# A minibinder against an OmpA family protein

Our target is an OmpA family protein from Gammaproteobacteria: MRNALYLIGLLAILMLGGCQSTPPAGLTPEQVAMLKAQGFVWTEEGWEFGLQGKVLFETDSEQLSSDSQQLITRITRALTSVGIDDIILEGHTDDQGRPAYNEQLSQRRAQTVADAMIGNGMPEHAIQIRAMGQRKPIASNETATGRSENRRVVIIVGAP

We start from this 83-residue minibinder: MELSEDIRNFLKGQGEKSAKLKEVVKFELAGIPGEVKIYETDNGKEIAEVTLLKKGIKNTFVMPEENLVDFLQDFKKEELKKQ

Predicted complex (target, then binder):
């Protein structure tokens, strides 16, 4: 009788331990491996991939370049292949022009990337847009090179 | 109440550490559902967080409260041009 109660209690612990796995609080190891393979970099904001405006768009256009369309297709398919369904697109500008105009411009740039991702199979509900305008520079706005670096769209996965 | 990452980033650029939610207003702009959250910083400044659900995509904007009306009017004008 005592041995049977001990054995039942031990089996219950083993069964609970074997069946009790904590759901992932964040990304799975497979998802992380895919992000790394695609060139995402871990930051305080999450896994980031930057799309610079001079590469992203045709000259003087809001239309995606051919190279950018291929890149977005590759990234989108990689993300969906591992079940990533919660991404943020951050649009950014340089400091040229009015802040309110730049908020809207950053939304339009992020939207163009979003539309391409949707066209490649990303669900609409998987995407959020943050229109950052000029508020988060990554380079000096005092140089043409720095302004070009600030004109970007960033893909963020697994924001903390 | 936890601040969104966009609000936290805005506060950093202003030299502020925290803000408190003061008001939430729901609206529709050119057929697009939206919500404005007004925050007040420790220094008494007001910040607007605008969320617009455009074609199933959540769009977030952050600005000083005094810029809110001009932003919404400009956004409405741009959306109506597409009709």
């Amino acid at each position: 009788m005592r041995n049977a109660l001990y054995l039942i209690g031990l089996l219950a612990i083993l069964m609970l331990g074997g069946c009790q796995s904590t759901p992932p609080a964040g990304l799975t190891p497979e998802q992380v491996a895919m992000l790394k393979a695609q060139g995402f970099v871990w930051t305080e904001e999450g896994w980031e991939f930057g799309l610079q405006g001079k590469v992203l768009f045709e000259t003087d256009s809001e239309q995606l370049s051919s190279d950018s369309q291929q890149l977005i297709t590759r990234i989108t398919r990689a993300l969906t292949s591992v079940g990533i369904d919660d991404i943020i697109l951050e649009g950014h500008t340089d400091d040229q022009g009015r802040p309110a105009y730049n908020e809207q411009l950053s939304q339009r740039r992020a939207q163009t990337v979003a539309d391409a991702m949707i066209g490649n199979g990303m669900p609409e509900h998987a995407i959020q847009i943050r229109a950052m305008g000029q508020r988060k520079p990554i380079a000096s706005n005092e140089t043409a090179t720095g302004r070009s670096e600030n004109r970007r769209v960033v893909i963020i996965v697994g924001a903390p | 109440m936890e601040l969104s990452e966009d609000i936290r980033n805005f506060l950093k650029g202003q030299g502020e550490k925290s803000a408190k939610l003061k008001e939430v207003v729901k609206f529709e702009l050119a057929g697009i559902p939206g919500e404005v959250k007004i925050y007040e910083t420790d220094n008494g400044k007001e910040i607007a967080e605008v969320t617009l659900l455009k074609k199933g995509i959540k769009n977030t904007f952050v600005m000083p409260e005094e810029n809110l009306v001009d932003f919404l009017q400009d956004f409405k004008k741009e959306e109506l041009k597409k009709q």

Let's look at the site. The target offers a strand running from I127 to A131, a neighbouring helix carrying E103, Q104 and Q107, and loops bearing the positively charged R98, R135 and K136. The binder lays its strand 4 along the target strand, with K58 and T60 making backbone hydrogen bonds. Around that pairing, binder I57, N59 and F61 rest against the target, while helices 1 and 2 add contacts of their own.

Every structure and outcome here is computed, and none comes from an assay. Each round mutates the best design so far, which we'll call the parent.

## Helix 1 and the paired strands

Round 1 is E5Y/K54Q/F61K, and we note that it is expected to weaken the complex greatly. The variant has no reliable placement on the target, so we reason from the parent. There, binder E5 lies against target R130 and K54 grazes Q107, while F61 sits on E103, Q107 and A131. Trading that broad ring for a flexible, charged lysine is a plausible cause, though the mutations can't be separated.

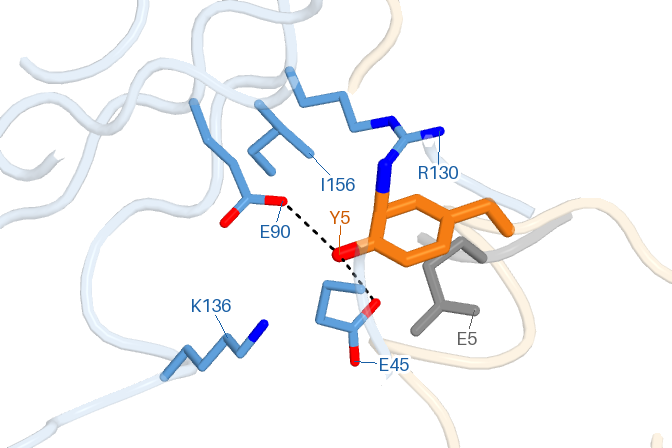
Binder mutation E5Y, with the old side chain gray, the new one orange, and target residues including E45, R130 and K136 blue. The close-ups each come from a single predicted structure, whose polar contacts are dashed; some don't hold up in repeat predictions, and the text doesn't count them.

In round 2, the F10I/I57Y variant, predicted binding is far weaker than in the parent. No dependable complex emerges. Binder F10 normally lies against target R135, and isoleucine lacks the flat face that suits an arginine. Binder I57 meets target I127 and I129, a hydrophobic patch where a larger, more polar tyrosine may fit poorly. We keep the starting design.

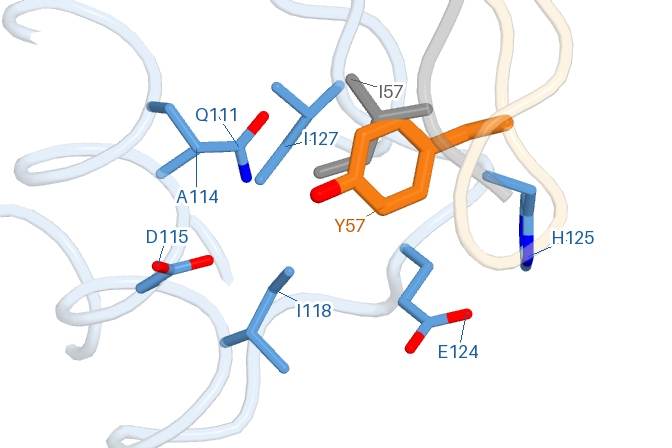
I57Y laid onto the earlier design's pose, near target A114, D115, I118 and I127.

## Helix 2 and the target's charged loops

Round 3 gives us V69A/D74N, and this binder is predicted to outbind the parent. Both positions are in helix 2. Residue 69 makes no lasting target contact in either form. At 74, an aspartate that only brushes target Q104 becomes an asparagine that hydrogen-bonds to it. An amide can both donate and accept, which may explain the gain, although V69A could act indirectly. Both mutations carry forward.

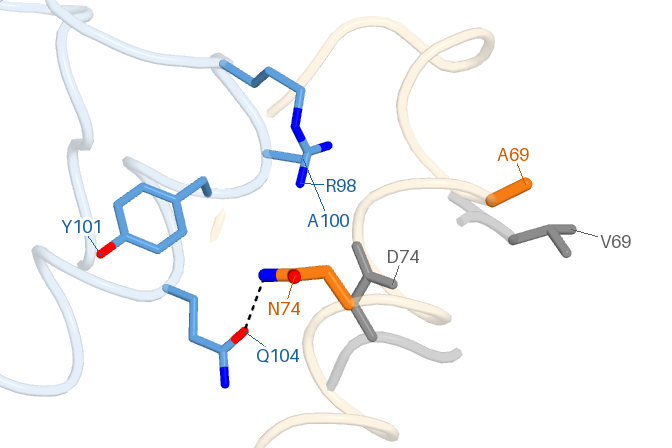
D74N and V69A, with target R98, A100, Y101 and Q104.

Round 4 is G13E/T60I/D70E, which would seem to leave predicted affinity higher. Binder G13 has no steady partner, whereas E13 forms a salt bridge with target R135. The longer E70 keeps the bridge to target R98 and adds packing against R98 and A100. I60 preserves the strand pairing, which runs through its backbone.

Elsewhere, binder D6 switches its bridge from R135 to R130, and binder V62 and N74 lose hydrogen bonds. Acids reaching basic loops are a reasonable explanation for the net gain, though none is tested alone. This is our new parent.

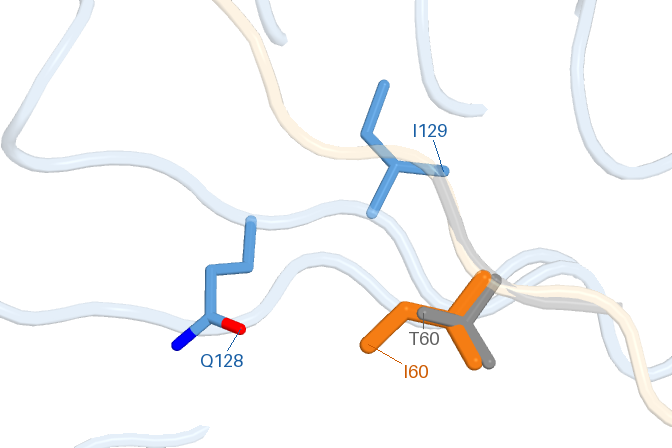
T60I beside target Q128 and I129.

Round 5, V62R/E70Y, is expected to weaken the complex severely. The prediction finds no convincing arrangement. Tyrosine removes the charge that pairs with target R98, and arginine at binder position 62 puts a positive charge near target R135. Either could spoil the match to these loops.

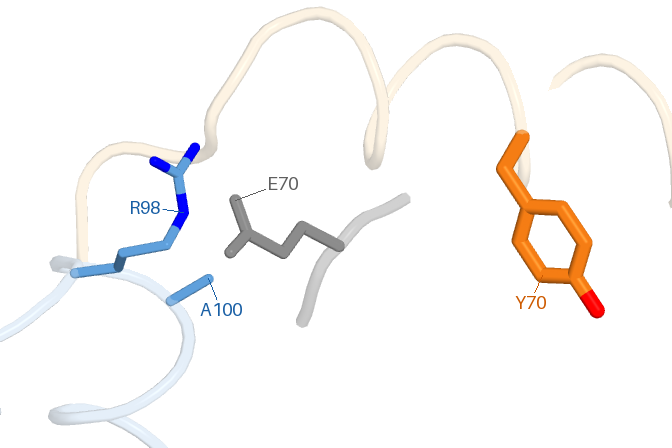
E70Y laid onto the earlier design's pose, with target R98 and A100.

With E70V/F71N, in round 6, modelled binding is far weaker than the parent's. Again we have no trustworthy pose. Valine cannot form a salt bridge with target R98, and asparagine offers much less surface than the ring that rests on target E103 and Q104. Helix 2 probably loses adjacent footholds together.

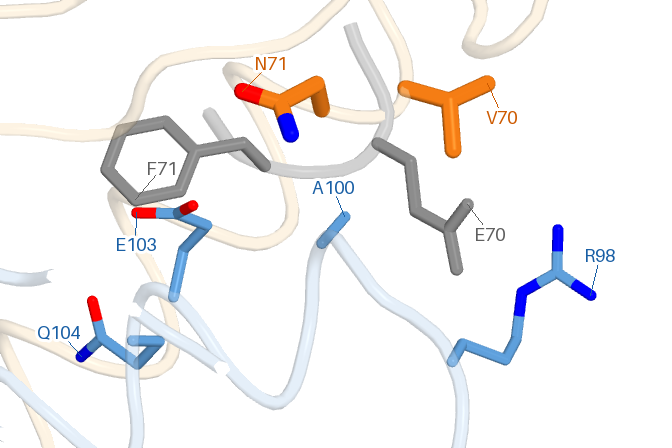
E70V and F71N laid onto the earlier design's pose, with target R98, A100, E103 and Q104.

The round 7 binder, with E5D/N9F/E78I, is predicted to underperform the parent badly. Its position on the target is unresolved. In the parent, E5 and N9 only skim target R130 and E45, and E78 leans on Q104. New hydrophobic groups may be ill suited to these polar surroundings, but such modest contacts don't really explain so large a drop.

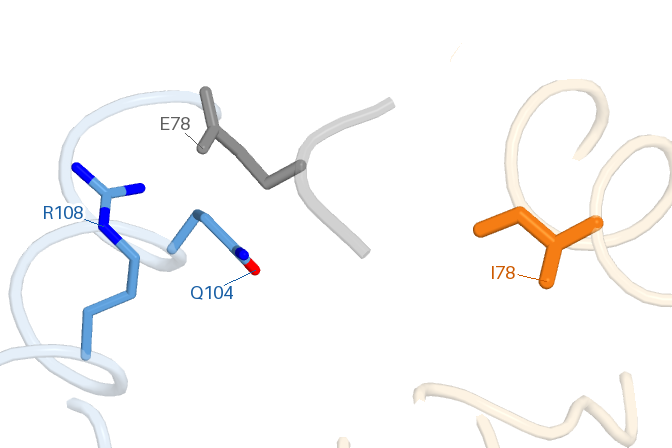
E78I laid onto the earlier design's pose, near target Q104 and R108.

In round 8, F10Y/E70D would seem to leave computed affinity about where it was. Tyrosine keeps an aromatic face against target R135. The shorter D70 still bridges to target R98 and touches A100, but no longer packs along the arginine. Binder N74 and F75 pick up hydrogen bonds to Q104. These changes may be neutral or may cancel, and the parent stays.

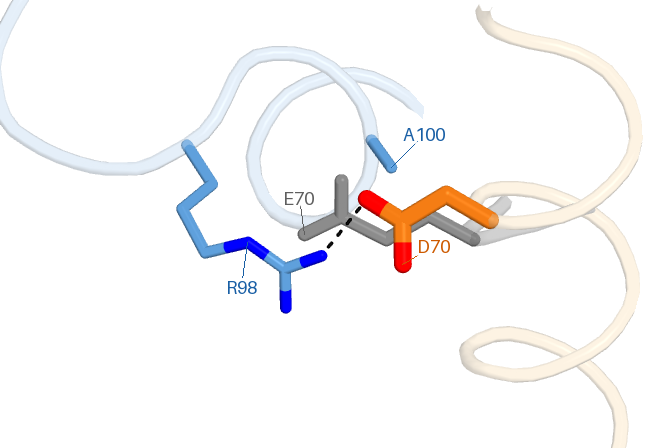
E70D with target R98 and A100.

Round 9 is F10Y/K54V, and note that this pair is expected to strengthen the complex. Binder Y10 lies on target R135 as phenylalanine does, and V54, in strand 3, only grazes Q107 and Q111, as lysine does. So the contacts don't explain the gain. Valine's preference for strands might help, or the tyrosine might bring a benefit masked in round 8. We carry both forward.

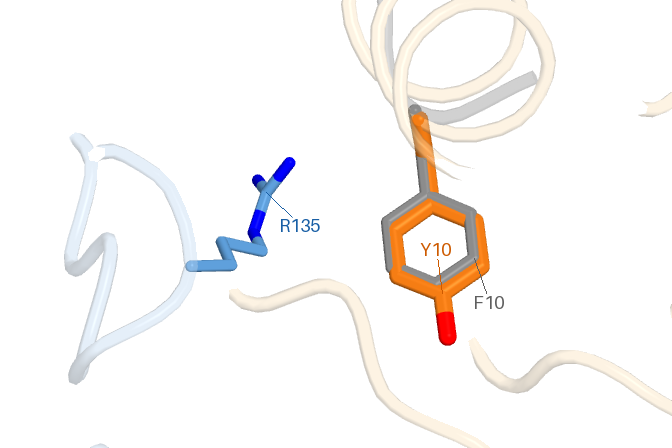
F10Y beside target R135.

## Strand 4 and its neighbours

In round 10's variant, E13K/I57K/K58R, predicted binding is far weaker than in the parent. No clear binding mode survives. The parent's E13 bridges to target R135 and K136, so lysine likely turns attraction into repulsion. I57K also brings a charge to the hydrophobic patch at target I127 and I129. K58R looks milder, since arginine could keep the backbone pairing, but we can't isolate it.

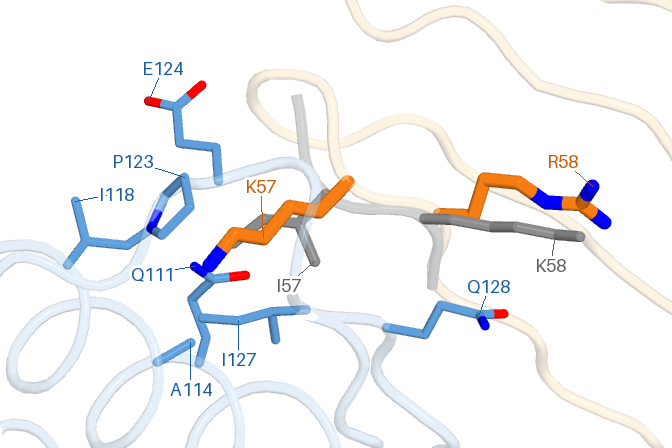
I57K and K58R laid onto the earlier design's pose, near target I118, E124, I127 and Q128.

The binder with V54H/V62D, round 11, is predicted to fall far short of the parent. It can't be placed with confidence, and the parent's light contacts offer little explanation: V54 is near target Q107 and Q111, and V62 near E103 and R135. Both valines sit in strands, and aspartate is a particularly poor strand former, so the damage may be to the binder's own sheet.

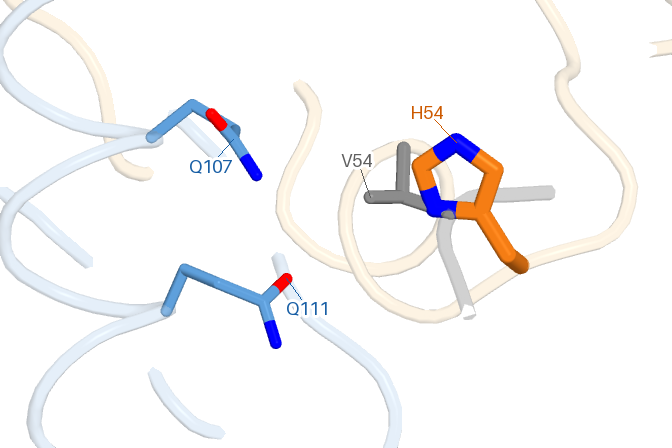
V54H laid onto the earlier design's pose, with target Q107 and Q111.

Round 12, I57F/F71H/N74T, appears to leave modelled affinity much lower. The resulting pose is too uncertain to read. Tyrosine, lysine and now phenylalanine at binder position 57 have all accompanied large losses, suggesting that target I127 and I129 favor isoleucine's shape as well as its hydrophobicity. Other mutations are present each time, though. Here H71 offers target E103 and Q104 a smaller, more polar ring, and threonine may strain helix 2.

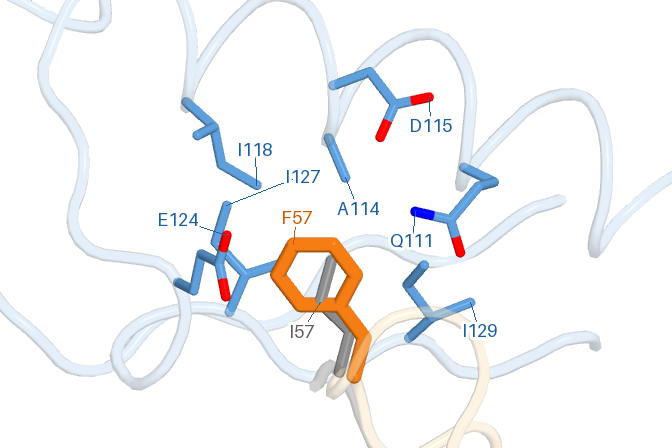
I57F among target A114, I118, I127 and I129.

Round 13, N59H/F61S/F75Y, is expected to weaken the complex greatly. This time we can inspect the contacts. Binder H59 hydrogen-bonds to target Q107 and Q111, Y75 keeps the packing on Q104 and Q107, and helix 2 gains contacts with Y101 and R108. But S61 scarcely reaches the surface that phenylalanine covers, across target E103, Q107 and A131. As in round 1, the missing ring is the main suspect, and the added contacts apparently don't compensate.

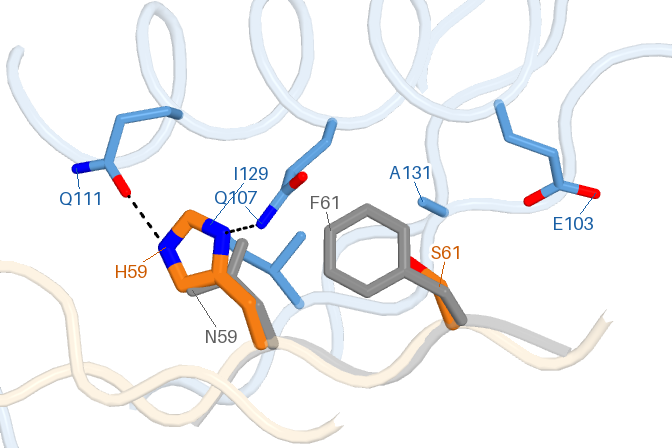
N59H and F61S, with target E103, Q107, Q111, I129 and A131.

In the D6S/E23K/N59S variant of round 14, predicted binding is about as strong as in the parent. Binder S59 retains the hydrogen bond to target Q107 and the packing on Q107 and I129. Residue 23 has no steady target contact either way. S6 gives up the salt bridge to target R130, which suggests that this bridge is dispensable. We keep the parent.

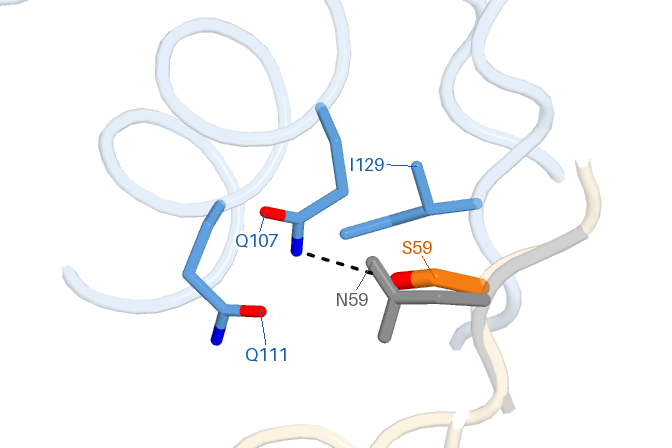
N59S with target Q107, Q111 and I129.

## Across the target's helix and loops

Round 15's binder, with V54R/E70D, is predicted to underperform the parent. R54 makes only glancing contact with target Q107 and Q111. D70 again keeps its bridge to R98 while losing the packing along it, and binder N74 and F75 again gain hydrogen bonds to Q104. The cost could come from the shorter acid, from losing valine in the strand, or from both.

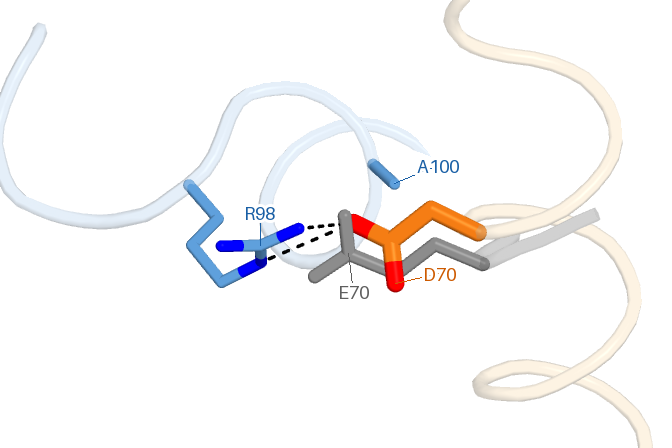
E70D beside target R98 and A100.

It would seem that E70L/E78K, in round 16, leaves computed affinity far lower. Leucine still touches target A100, but the salt bridge and packing with R98 are gone. K78 still rests on target Q104, but now places a positive charge close to R108. The likely lesson is that helix 2 needs to complement the target's charge as well as its shape.

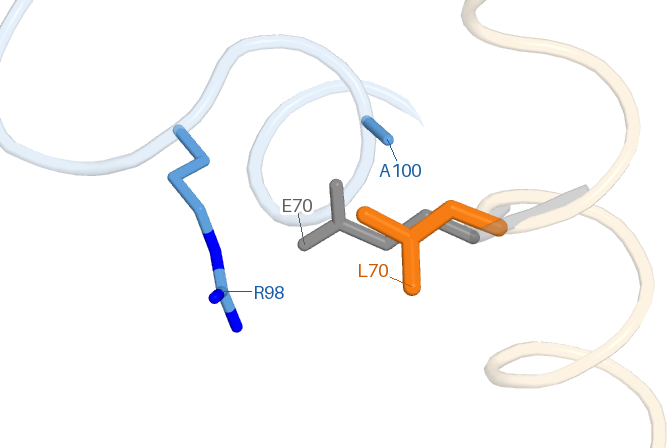
E70L with target R98 and A100.

Round 17 is K55M/K58G/F75M, which is expected to weaken the complex sharply. There is no credible pose to examine. Binder K58 normally lies against target Q128 and pairs its backbone with I129, so glycine removes the packing and may loosen the strand. Meanwhile, K55M removes a positive charge near target D115 and E124, and F75M takes a ring away from Q104 and Q107. Any of these could contribute.

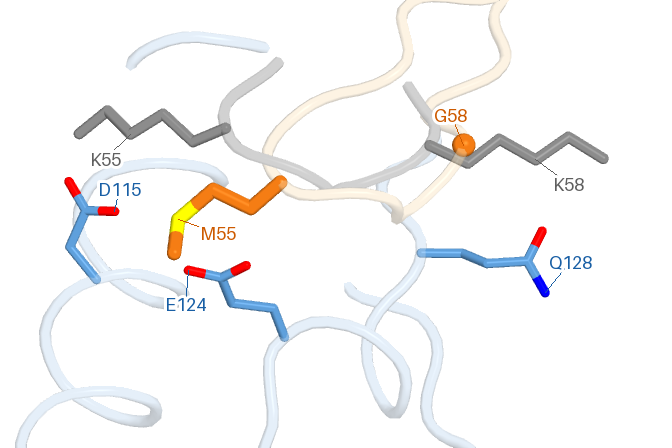
K55M and K58G laid onto the earlier design's pose, with target D115, E124 and Q128.

In round 18, the E5Q/T51I/N59T variant, predicted binding is stronger than in the parent. Yet Q5 loses the parent's salt bridge to target R130, and T59 loses the hydrogen bond and packing with Q107 while staying against I129. Residue 51 has no steady target contact before or after. The contacts don't account for this gain. Perhaps threonine, branched close to the backbone, steadies strand 4, or isoleucine improves the binder's own packing. All three mutations are kept.

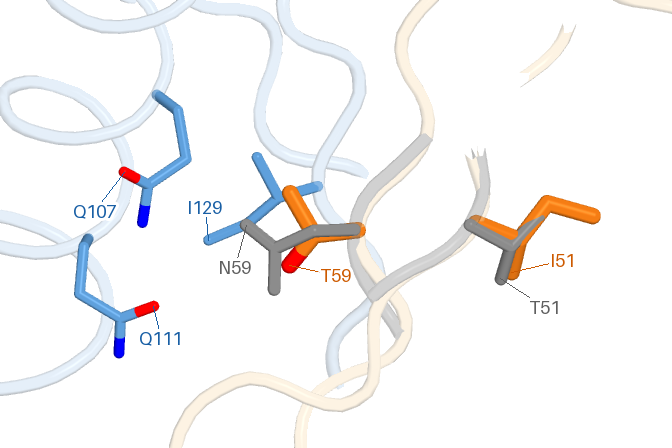
N59T and T51I, with target Q107, Q111 and I129.

## The whole interface

That variant is our best design overall: MELSQDIRNYLKEQGEKSAKLKEVVKFELAGIPGEVKIYETDNGKEIAEVILLVKGIKTIFVMPEENLAEFLQNFKKEELKKQ

It carries E5Q/F10Y/G13E/T51I/K54V/N59T/T60I/V69A/D70E/D74N. Its modelled interface is confident, and it is predicted to bind far better than the starting design.

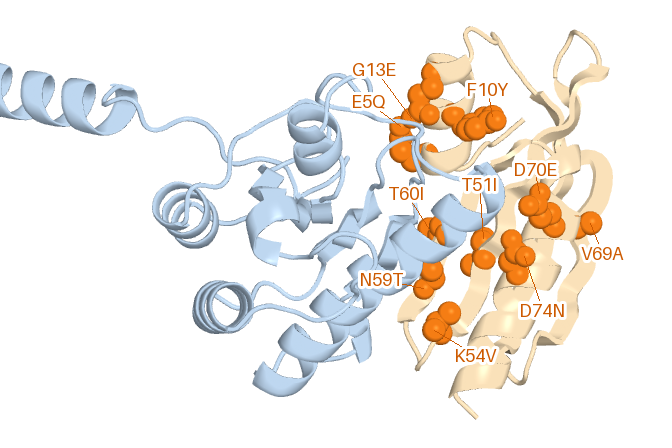
The final complex, with the target pale blue, the binder pale orange, and side chains that differ from the start as orange spheres.

So what does this target want? Because the mutations come in groups, our answers for single positions are inferences. At the centre, the predictions favor a binder strand whose backbone at 58 and 60 pairs with target I129 and A131. They favor isoleucine at 57 against target I127 and I129, and phenylalanine at 61 over E103, Q107 and A131. A small residue such as threonine suits 59, where a hydrogen bond to Q107 appears optional.

Around that strand, they favor acids facing the basic loops: glutamate at binder position 13 for R135 and K136, and at 70 for R98. They also favor aromatic rings at 10, against R135, and at 71 and 75, against the target helix around Q104.

They disfavor variants that put positive charge at binder positions 13, 62 or 78, remove the acid at 70, place a ring or a charge at 57, or give up the phenylalanines at 61, 71 and 75. And they favor keeping strand formers such as valine at 54 and 62, with glycine and aspartate kept out of the pairing strand.